Target, pyroglutamyl-peptidase I from Methylocapsa palsarum: MAERLQANLTGSSPIRILVTGFGSFPGVPQNPTARLVAALARQRARFVRLGVDLHLCVLPVTYFGAPETMEALISSLRPHAVLHFGYAVRRRAVCVETRALNHASVLRADANGSSPSRASIDEAPFVAVSALPYRRIAVSFRRAGLKSAVSIDAGDYVCNHIFLRSLMAMKTGAAGFVHIPPVRRAGQQRSALPSHRPDFETVGRAAFFAILETARSLRAAHARPPGLDPRAQGA

Starting nanobody, numbered sequentially along the chain: EVQLVESGGGLVQAGGSLRLFCAASGFTFSSYPMAWLRQAPGKRREWVALILRDGNTYYADSVKDRFTISRDNAKNTVSLQMNSLKPEDTAIYFCARTRGAKYDLWGQGTQVTVSS

Here is the predicted structure of the unmutated complex.
């Protein structure tokens, strides 16, 4: 805890965050998280002014290739945090995942038609817990007008697989995963029914503030006084 | 011996082009993603480009659409075509192998200097 990004955040250095969305997969020809990544890219100047060095990527929904891409990006960018946005067709709220499970379905194929050969993803503990402020992130979505909650079950498909691999690759545990529910299609009128899909613009605004909350948490961890920590004396 | 050796650096006028090469030896080159990084005087080393095993490429925003990373697995080389060079591209350029979430093998670097 005390050694996470504290020394790397001294002074006014920007906080580097890698944000990912995902591409198409079976049953989802247009993934709204890819569109979200594009929307966030247009906000880079605002992030810079707020001390966030934002890096963006759209990952394929694949068991083979996507983890390699994400790990190579982590080694290339050396981000202080990784935040994944995935699309969850069956969820009715924005779910901020607290953990990933070392478990995969061997029956469900990815976007390339591949499936895992075994149920265990990695030589890792059965559970890997995020060090990101997932409760505060969920609050930021609710303040933006979205139904949001924390979740302990990222599923057993590609999203959970990537999340586990990110937690393993990020030695600080500073990786998070946000599942976005179905988003209102272009031209679709708001339903009078109690449950309706959020519009994309609201999701985009909420994601912007979730990224800021992540950055604030990293800065706050840096600002905590170290007791007699020698690194504080003139590093 | 396991090594990466960069070449192709030099002095070029702003707006010009250079092509960097990186020769790999002593390991199964085709099994690894490869990257270019650079370090300007007085600055931290920064990532420039990444090429995956399957040939997919990724770029830092500062070089996107100007630089092209490529690989030749038969010759064990990765290259960086740099077009429309700017003075802020002046740096020592390093080739690196990625393994997991880190760079575990580096070349010695090649100097690129862009004059205005």
């Amino acid at each position: 805890m005390a050694e996470r990004l504290q020394a790397n955040l001294t002074g006014s250095s920007p906080i580097r965050i890698l944000v990912t969305g995902f591409g198409s997969f079976p049953g989802v020809p247009q993934n709204p998280t890819a569109r979200l990544v594009a929307a966030l890219a247009r906000q880079r100047a605002r992030f810079v002014r707020l001390g966030v060095d934002l890096h963006l990527c759209v990952l394929p929904v694949t068991y083979f290739g996507a983890p390699e891409t994400m790990e190579a990006l982590i080694s290339s960018l050396r981000p202080h945090a990784v935040l994944h946005f995935g699309y969850a067709v069956r969820r009715r709220a924005v779910c901020v995942e607290t953990r990933a499970l070392n478990h995969a379905s061997v029956l469900r194929a990815d976007a390339n038609g591949s499936s895992p050969s075994r149920a265990s993803i990695d030589e890792a503990p059965f559970v890997a817990v995020s060090a990101l402020p997932y409760r505060r992130i969920a609050v930021s979505f609710r303040r933006a007008g979205l139904k949001s909650a924390v979740s302990i079950d990222a599923g057993d498909y590609v999203c959970n697989h990537i999340f586990l691999r990110s937690l393993m690759a990020m030695k600080t545990g500073a990786a998070g995963f946000v599942h976005i529910p179905p988003v209102r299609r272009a031209g679709q009128q708001r339903s009078a029914l109690p449950s309706h899909r959020p519009d994309f613009e609201t999701v985009g605004r909420a994601a912007f503030f979730a990224i800021l909350e992540t950055a604030r948490s990293l800065r706050a961890a840096h600002a905590r006084p170290p007791g007699l920590d020698p690194r504080a004396q003139g590093a | 011996e396991v090594q990466l050796v960069e070449s192709g650096g030099g002095l070029v006028q702003a707006g010009g082009s250079l092509r960097l090469f990186c020769a790999a030896s002593g390991f199964t080159f085709s099994s690894y993603p490869m990257a270019w990084l650079r370090q300007a005087p007085g600055k931290r080393r920064e990532w420039v480009a990444l090429i995956l095993r399957d040939g997919n490429t990724y770029y830092a925003d500062s070089v996107k659409d100007r630089f092209t990373i490529s690989r030749d697995n038969a010759k064990n080389t990765v290259s960086l075509q740099m077009n429309s060079l700017k003075p802020e591209d002046t740096a020592i350029y390093f080739c690196a192998r990625t393994r997991g979430a880190k760079y575990d093998l580096w070349g010695q670097g090649t100097q690129v200097t862009v004059s205005s």

Nothing here was measured; all structures and effects on binding are computed predictions.

## Mutant 1: position 53

With lysine in place of Arg53 in CDR2, the binder was predicted to bind the target about as tightly as before. The arginine had made no persistent contact, and the lysine only grazed the target's Gly65. Exchanging one long, positively charged side chain for another probably mattered little because neither had a firm partner. The starting design was retained.

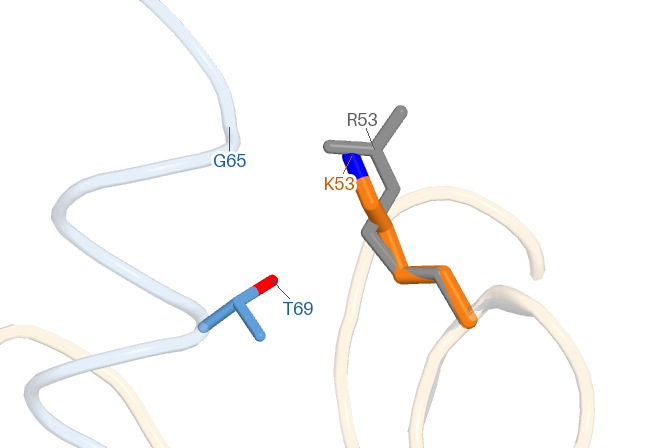
Lysine (orange) in place of binder Arg53 (gray), with the old binder overlaid on the new pose and target Gly65 and Thr69 in blue. Only one of the repeated predictions is pictured each time, with dashes for its possible hydrogen bonds; the description keeps to bonds found in a majority of the models.

## Mutant 2: positions 52 and 56

The paired CDR2 changes, isoleucine in place of Leu52 and serine in place of Asn56, were predicted to help binding. Ile52 packed against the target's Thr69, as the leucine had, while neither asparagine nor serine at binder position 56 engaged the target consistently. Isoleucine branches closer to the backbone and may have fitted the threonine differently, but the contacts did not explain the gain, and neither change could be credited alone. Both were carried forward in what became the best design so far.

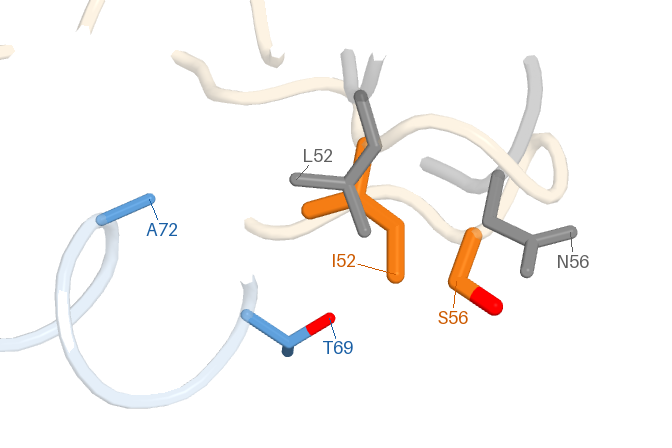
Isoleucine in place of binder Leu52 and serine in place of Asn56, shown with target Thr69 and Ala72.

## Mutant 3: position 98

Valine in place of Thr98, when introduced into CDR3 of the best design so far, shifted predicted binding very unfavorably. The threonine had rested against Ala72 on a target helix, whereas the mutant could not be placed on the target with confidence. Valine has nearly the same shape as threonine but carries a methyl group instead of the hydroxyl. That hydroxyl may have helped to organize CDR3 or suited a partly exposed site, although the packing contact alone did not account for so large a loss. Thr98 was kept.

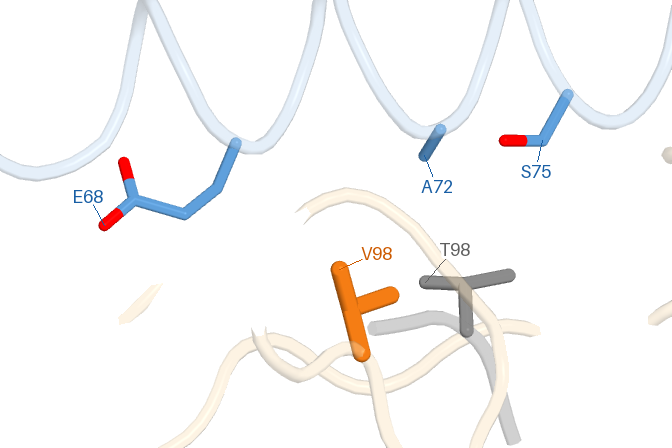
Valine in place of binder Thr98, shown with target Glu68, Ala72 and Ser75.

## Mutant 4: positions 52 and 100

For leucine in place of Ile52 together with isoleucine in place of Gly100, the computed verdict was much weaker binding. Before the changes, Ile52 had packed on the target's Thr69, and Gly100 in CDR3 had lightly brushed the target's Glu71 and Ala72. Afterwards, no reliable binding arrangement emerged. Leucine at position 52 had been compatible with the starting complex, which cast suspicion on the bulky isoleucine at a spot where the loop approached the helix. The effects were not separated, however, and both changes were dropped.

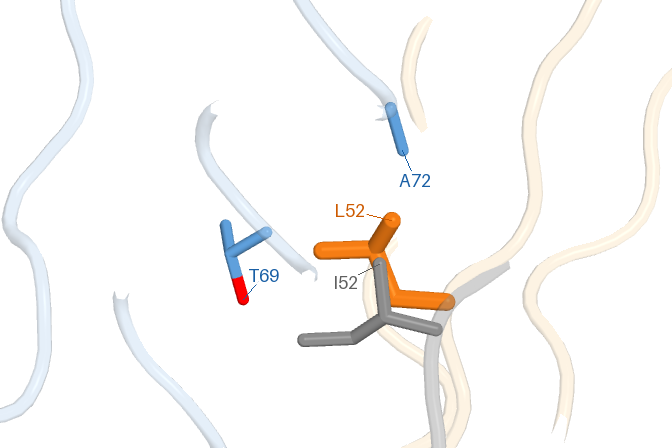
Leucine in place of binder Ile52, shown with target Thr69 and Ala72.

## Mutant 5: position 58

Our model estimated that glutamine in place of Tyr58 in CDR2 greatly diminished binding. The tyrosine had lain against the target's Cys57, Thr69 and Leu73, spanning a strand and the neighboring helix. With glutamine, the binder's position became uncertain. A flexible, polar side chain was presumably a poor substitute for a broad ring on this largely nonpolar patch, and the tyrosine stayed.

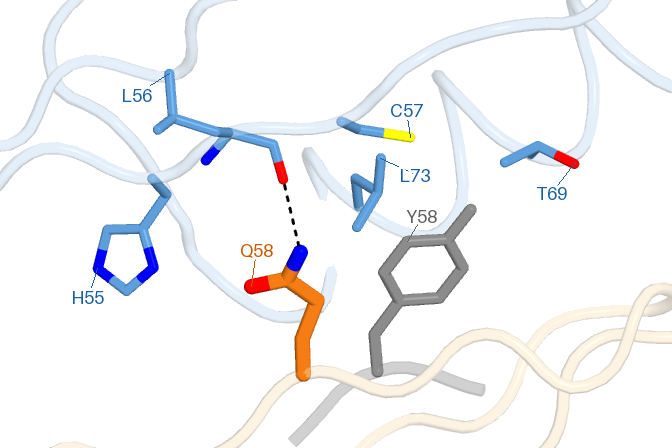
Glutamine in place of binder Tyr58, shown with target His55, Leu56, Cys57, Thr69 and Leu73.

## Mutant 6: position 58

With isoleucine in place of Tyr58, the binder appeared in the prediction to bind far less tightly. The tyrosine's packing on target Cys57, Thr69 and Leu73 gave way to a complex too uncertain to interpret. Isoleucine is hydrophobic but has neither the reach, the flat face nor the hydroxyl of tyrosine, so nonpolar character alone seemed insufficient here. The change was discarded.

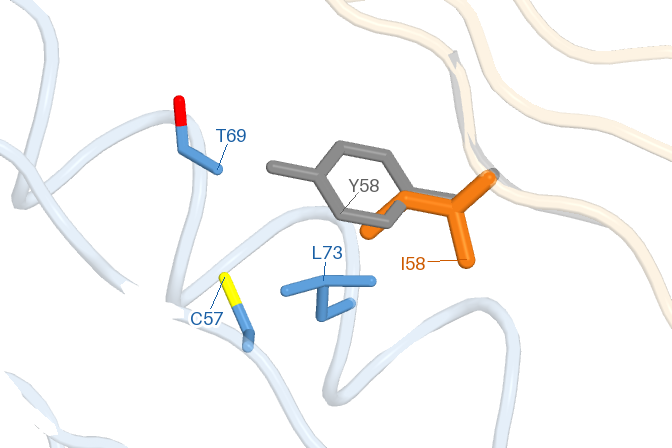
Isoleucine in place of binder Tyr58, overlaid on the earlier design's pose with target Cys57, Thr69 and Leu73.

## Mutant 7: position 50

The change to proline in place of Leu50, at the start of CDR2, was predicted to hurt binding severely. The leucine had made hydrophobic contact with Ala72 and Leu73 on the target helix, and the mutant found no dependable pose. Proline is shorter, lacks a backbone NH and fits poorly within a beta strand. It may therefore have both removed the packing and distorted the strand leading into CDR2. Leu50 was retained.

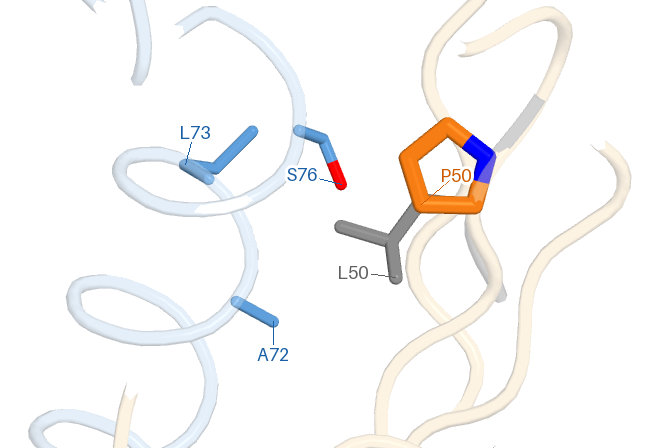
Proline in place of binder Leu50, overlaid on the earlier design's pose with target Ala72, Leu73 and Ser76.

## Mutant 8: positions 52 and 100

Leucine in place of Ile52 and serine in place of Gly100, when added to the best design so far, moved predicted binding in an unfavorable direction. Leu52 preserved the contact with target Thr69 and also reached Glu68, but Ser100 lost the glycine's light touch on target Glu71 and Ala72. The decline was milder than with the same leucine and isoleucine at position 100, consistent with a small side chain disturbing the loop less than a large one. The return to Leu52 may also have contributed, and neither change was kept.

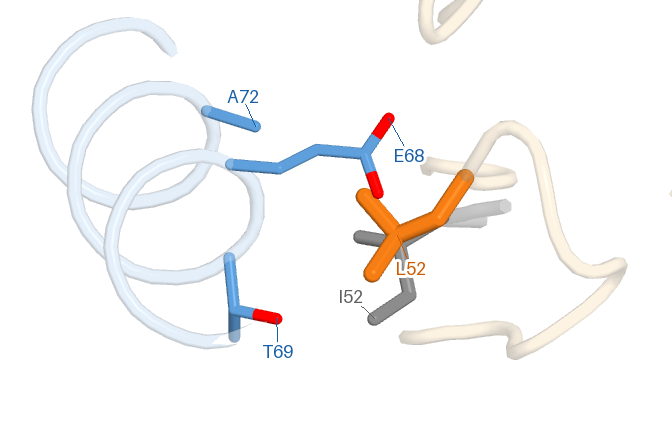
Leucine in place of binder Ile52, shown with target Glu68, Thr69 and Ala72.

## Mutant 9: position 58

For valine in place of Tyr58, the prediction was much poorer binding. The valine still touched the target's Thr69 but did not reach Cys57 or Leu73, and the binder shifted. Its framework Trp47 lost target Leu77 and gained Leu73, its Leu50 moved from Leu73 to Thr69, and its CDR1 residue Pro33 left Ala72. The shift also brought binder Arg44 close to target Arg16, a potentially repulsive pairing of positive charges. The short side chain apparently could not hold the binder in its former position, so Tyr58 remained.

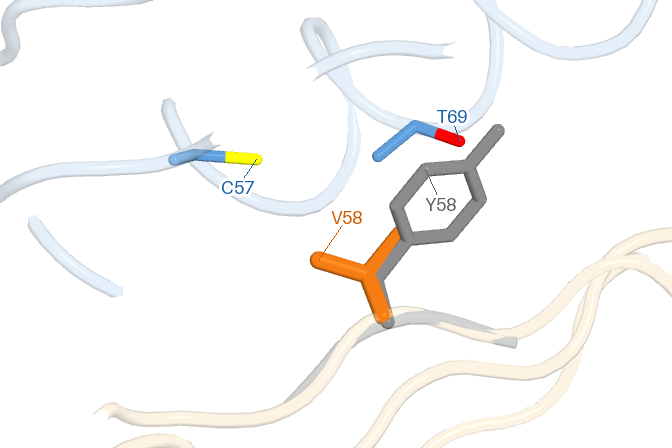
Valine in place of binder Tyr58, with the old binder overlaid on the new pose and target Cys57 and Thr69 drawn.

## Mutant 10: position 98

Our model estimated that arginine in place of Thr98 sharply reduced binding. Where the threonine had packed on target Ala72, the arginine mutant gave no trustworthy complex. A long, charged side chain may have been hard to accommodate so near the helix. Since the similarly sized valine had also fared badly, the position seemed to need both compactness and threonine's polar group. The change was not adopted.

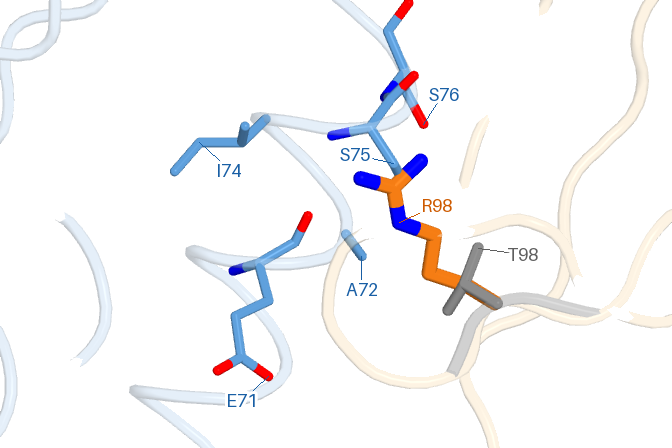
Arginine in place of binder Thr98, overlaid on the earlier design's pose with target Glu71, Ala72, Ile74, Ser75 and Ser76.

## Mutant 11: position 100

With proline in place of Gly100, the binder was expected to bind the target much less tightly. The glycine had only skimmed target Glu71 and Ala72, yet its replacement left the binding mode unresolved. Unlike the earlier mutants at this site, this one isolated position 100. Taken together, they suggested that glycine's small size and backbone freedom let CDR3 lie close to the helix. Gly100 was kept.

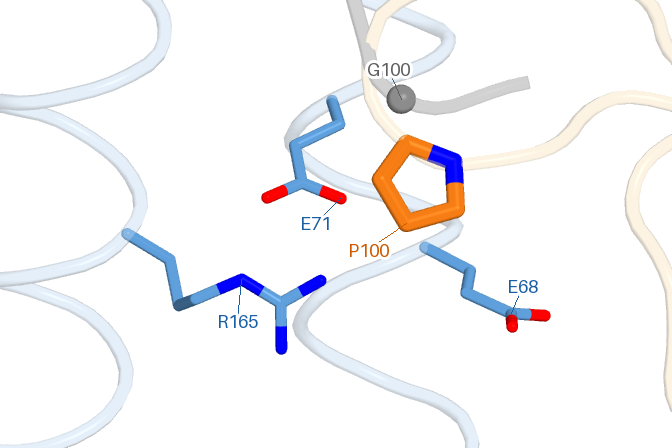
Proline in place of binder Gly100, shown with target Glu68, Glu71 and Arg165.

## Mutant 12: position 103

The change to glutamine in place of Tyr103 in CDR3 was predicted to help binding greatly. The tyrosine had packed on target Ser75 and hydrogen-bonded to Ser76, whereas the glutamine made no lasting contact. The binder nevertheless settled into a new position, in which its Tyr58 hydrogen-bonded to the backbone of target Leu56 and packed on Leu77, and its framework Asp61 formed a salt bridge with target Arg16. Binder Pro33 lost its contact with Ala72, and binder Ala101 lost one with Ala169.

The benefit thus seemed indirect: removing the large ring may have freed the binder to fit better against the target's strands. This mutant became the best design so far.

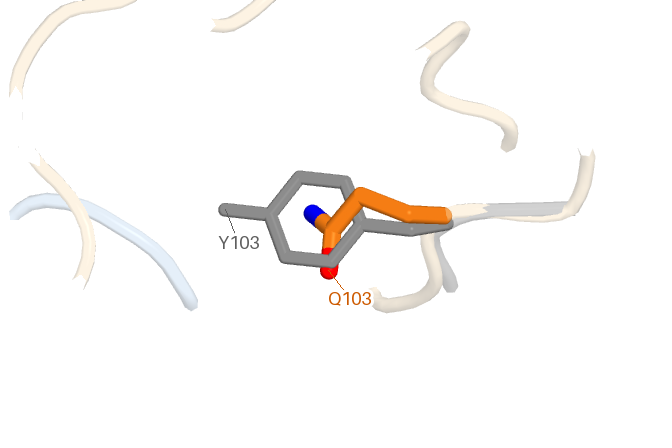
Glutamine in place of binder Tyr103, with the old binder overlaid on the new pose and no target residue near enough to be drawn.

## Mutant 13: position 58

Phenylalanine in place of Tyr58, when built into the best design so far, gave a strongly unfavorable shift in predicted binding. The tyrosine had packed on target Leu73 and Leu77 while hydrogen-bonding to the backbone of Leu56. Phenylalanine retained the ring and lacked only the hydroxyl, yet no convincing pose was obtained. This suggested that the hydroxyl anchored the binder to the target strand, and that tyrosine was favored for combining a broad packing surface with a polar tip. It was again retained.

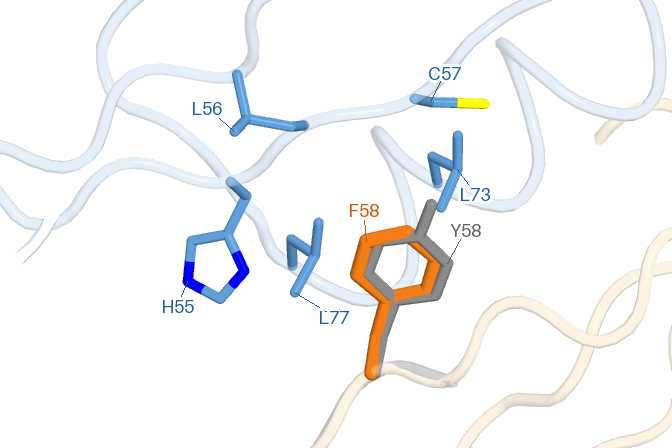
Phenylalanine in place of binder Tyr58, overlaid on the earlier design's pose with target His55, Leu56, Cys57, Leu73 and Leu77.

## Mutant 14: position 53

For glutamine in place of Arg53, the computed verdict was stronger binding. The arginine had still lacked a stable partner, while the glutamine formed a hydrogen bond with target Thr69. Its shorter, neutral amide probably matched the threonine better than a long cationic side chain did, although lysine had been tested only before the binder shifted. The change was carried forward.

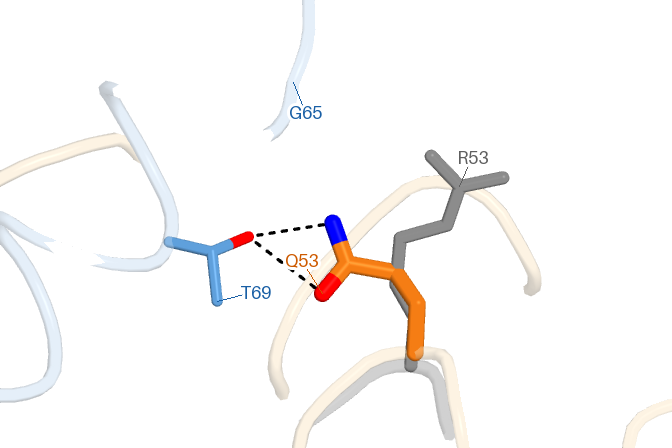
Glutamine in place of binder Arg53, shown with target Gly65 and Thr69.

## Final design and preferences of the target

Mutant 14 was the best design overall, combining Ile52, Gln53, Ser56 and Gln103. It was predicted to bind far better than the starting nanobody, and its interface was modelled with confidence.

Final sequence: EVQLVESGGGLVQAGGSLRLFCAASGFTFSSYPMAWLRQAPGKRREWVALIIQDGSTYYADSVKDRFTISRDNAKNTVSLQMNSLKPEDTAIYFCARTRGAKQDLWGQGTQVTVSS

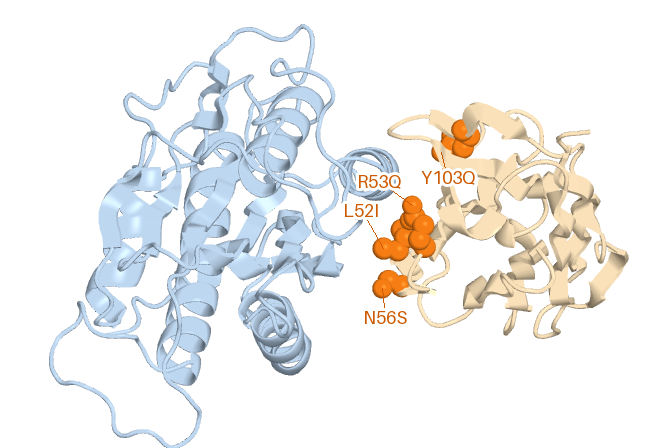
The whole final complex, with the target in pale blue, the binder in pale orange and the side chains that differ from the start as orange spheres.

The predictions favored a binder that covered the target helix from Thr69 to Leu77 with nonpolar side chains and secured its edges with polar bonds. Binder Trp47 packed on target Ser76 and Leu77, Leu50 on Ala72 and Leu73, and Ile52 on Thr69, where the neutral amide of Gln53 added a hydrogen bond. Binder position 58 called for tyrosine, with its ring on target Leu73 and Leu77 and its hydroxyl at the Leu56 backbone. Binder Asp61 paired with target Arg16, although it also lay near the like-charged target Asp53. Neither Trp47 nor Asp61 was varied, so their importance was inferred from contacts alone.

In CDR3, the predictions favored small residues close to the helix. Binder Thr98 packed on target Ala72, Gly100 formed a backbone-to-backbone hydrogen bond with the same alanine, and the backbone of Ala101 bonded to Ser75. At binder position 103, a glutamine that stayed clear of the target was preferred to a tyrosine that touched it. The changes to avoid, on these predictions, were proline at binder position 50, valine or arginine at 98, a bulky or rigid replacement for Gly100, and loss of either the ring or the hydroxyl of Tyr58.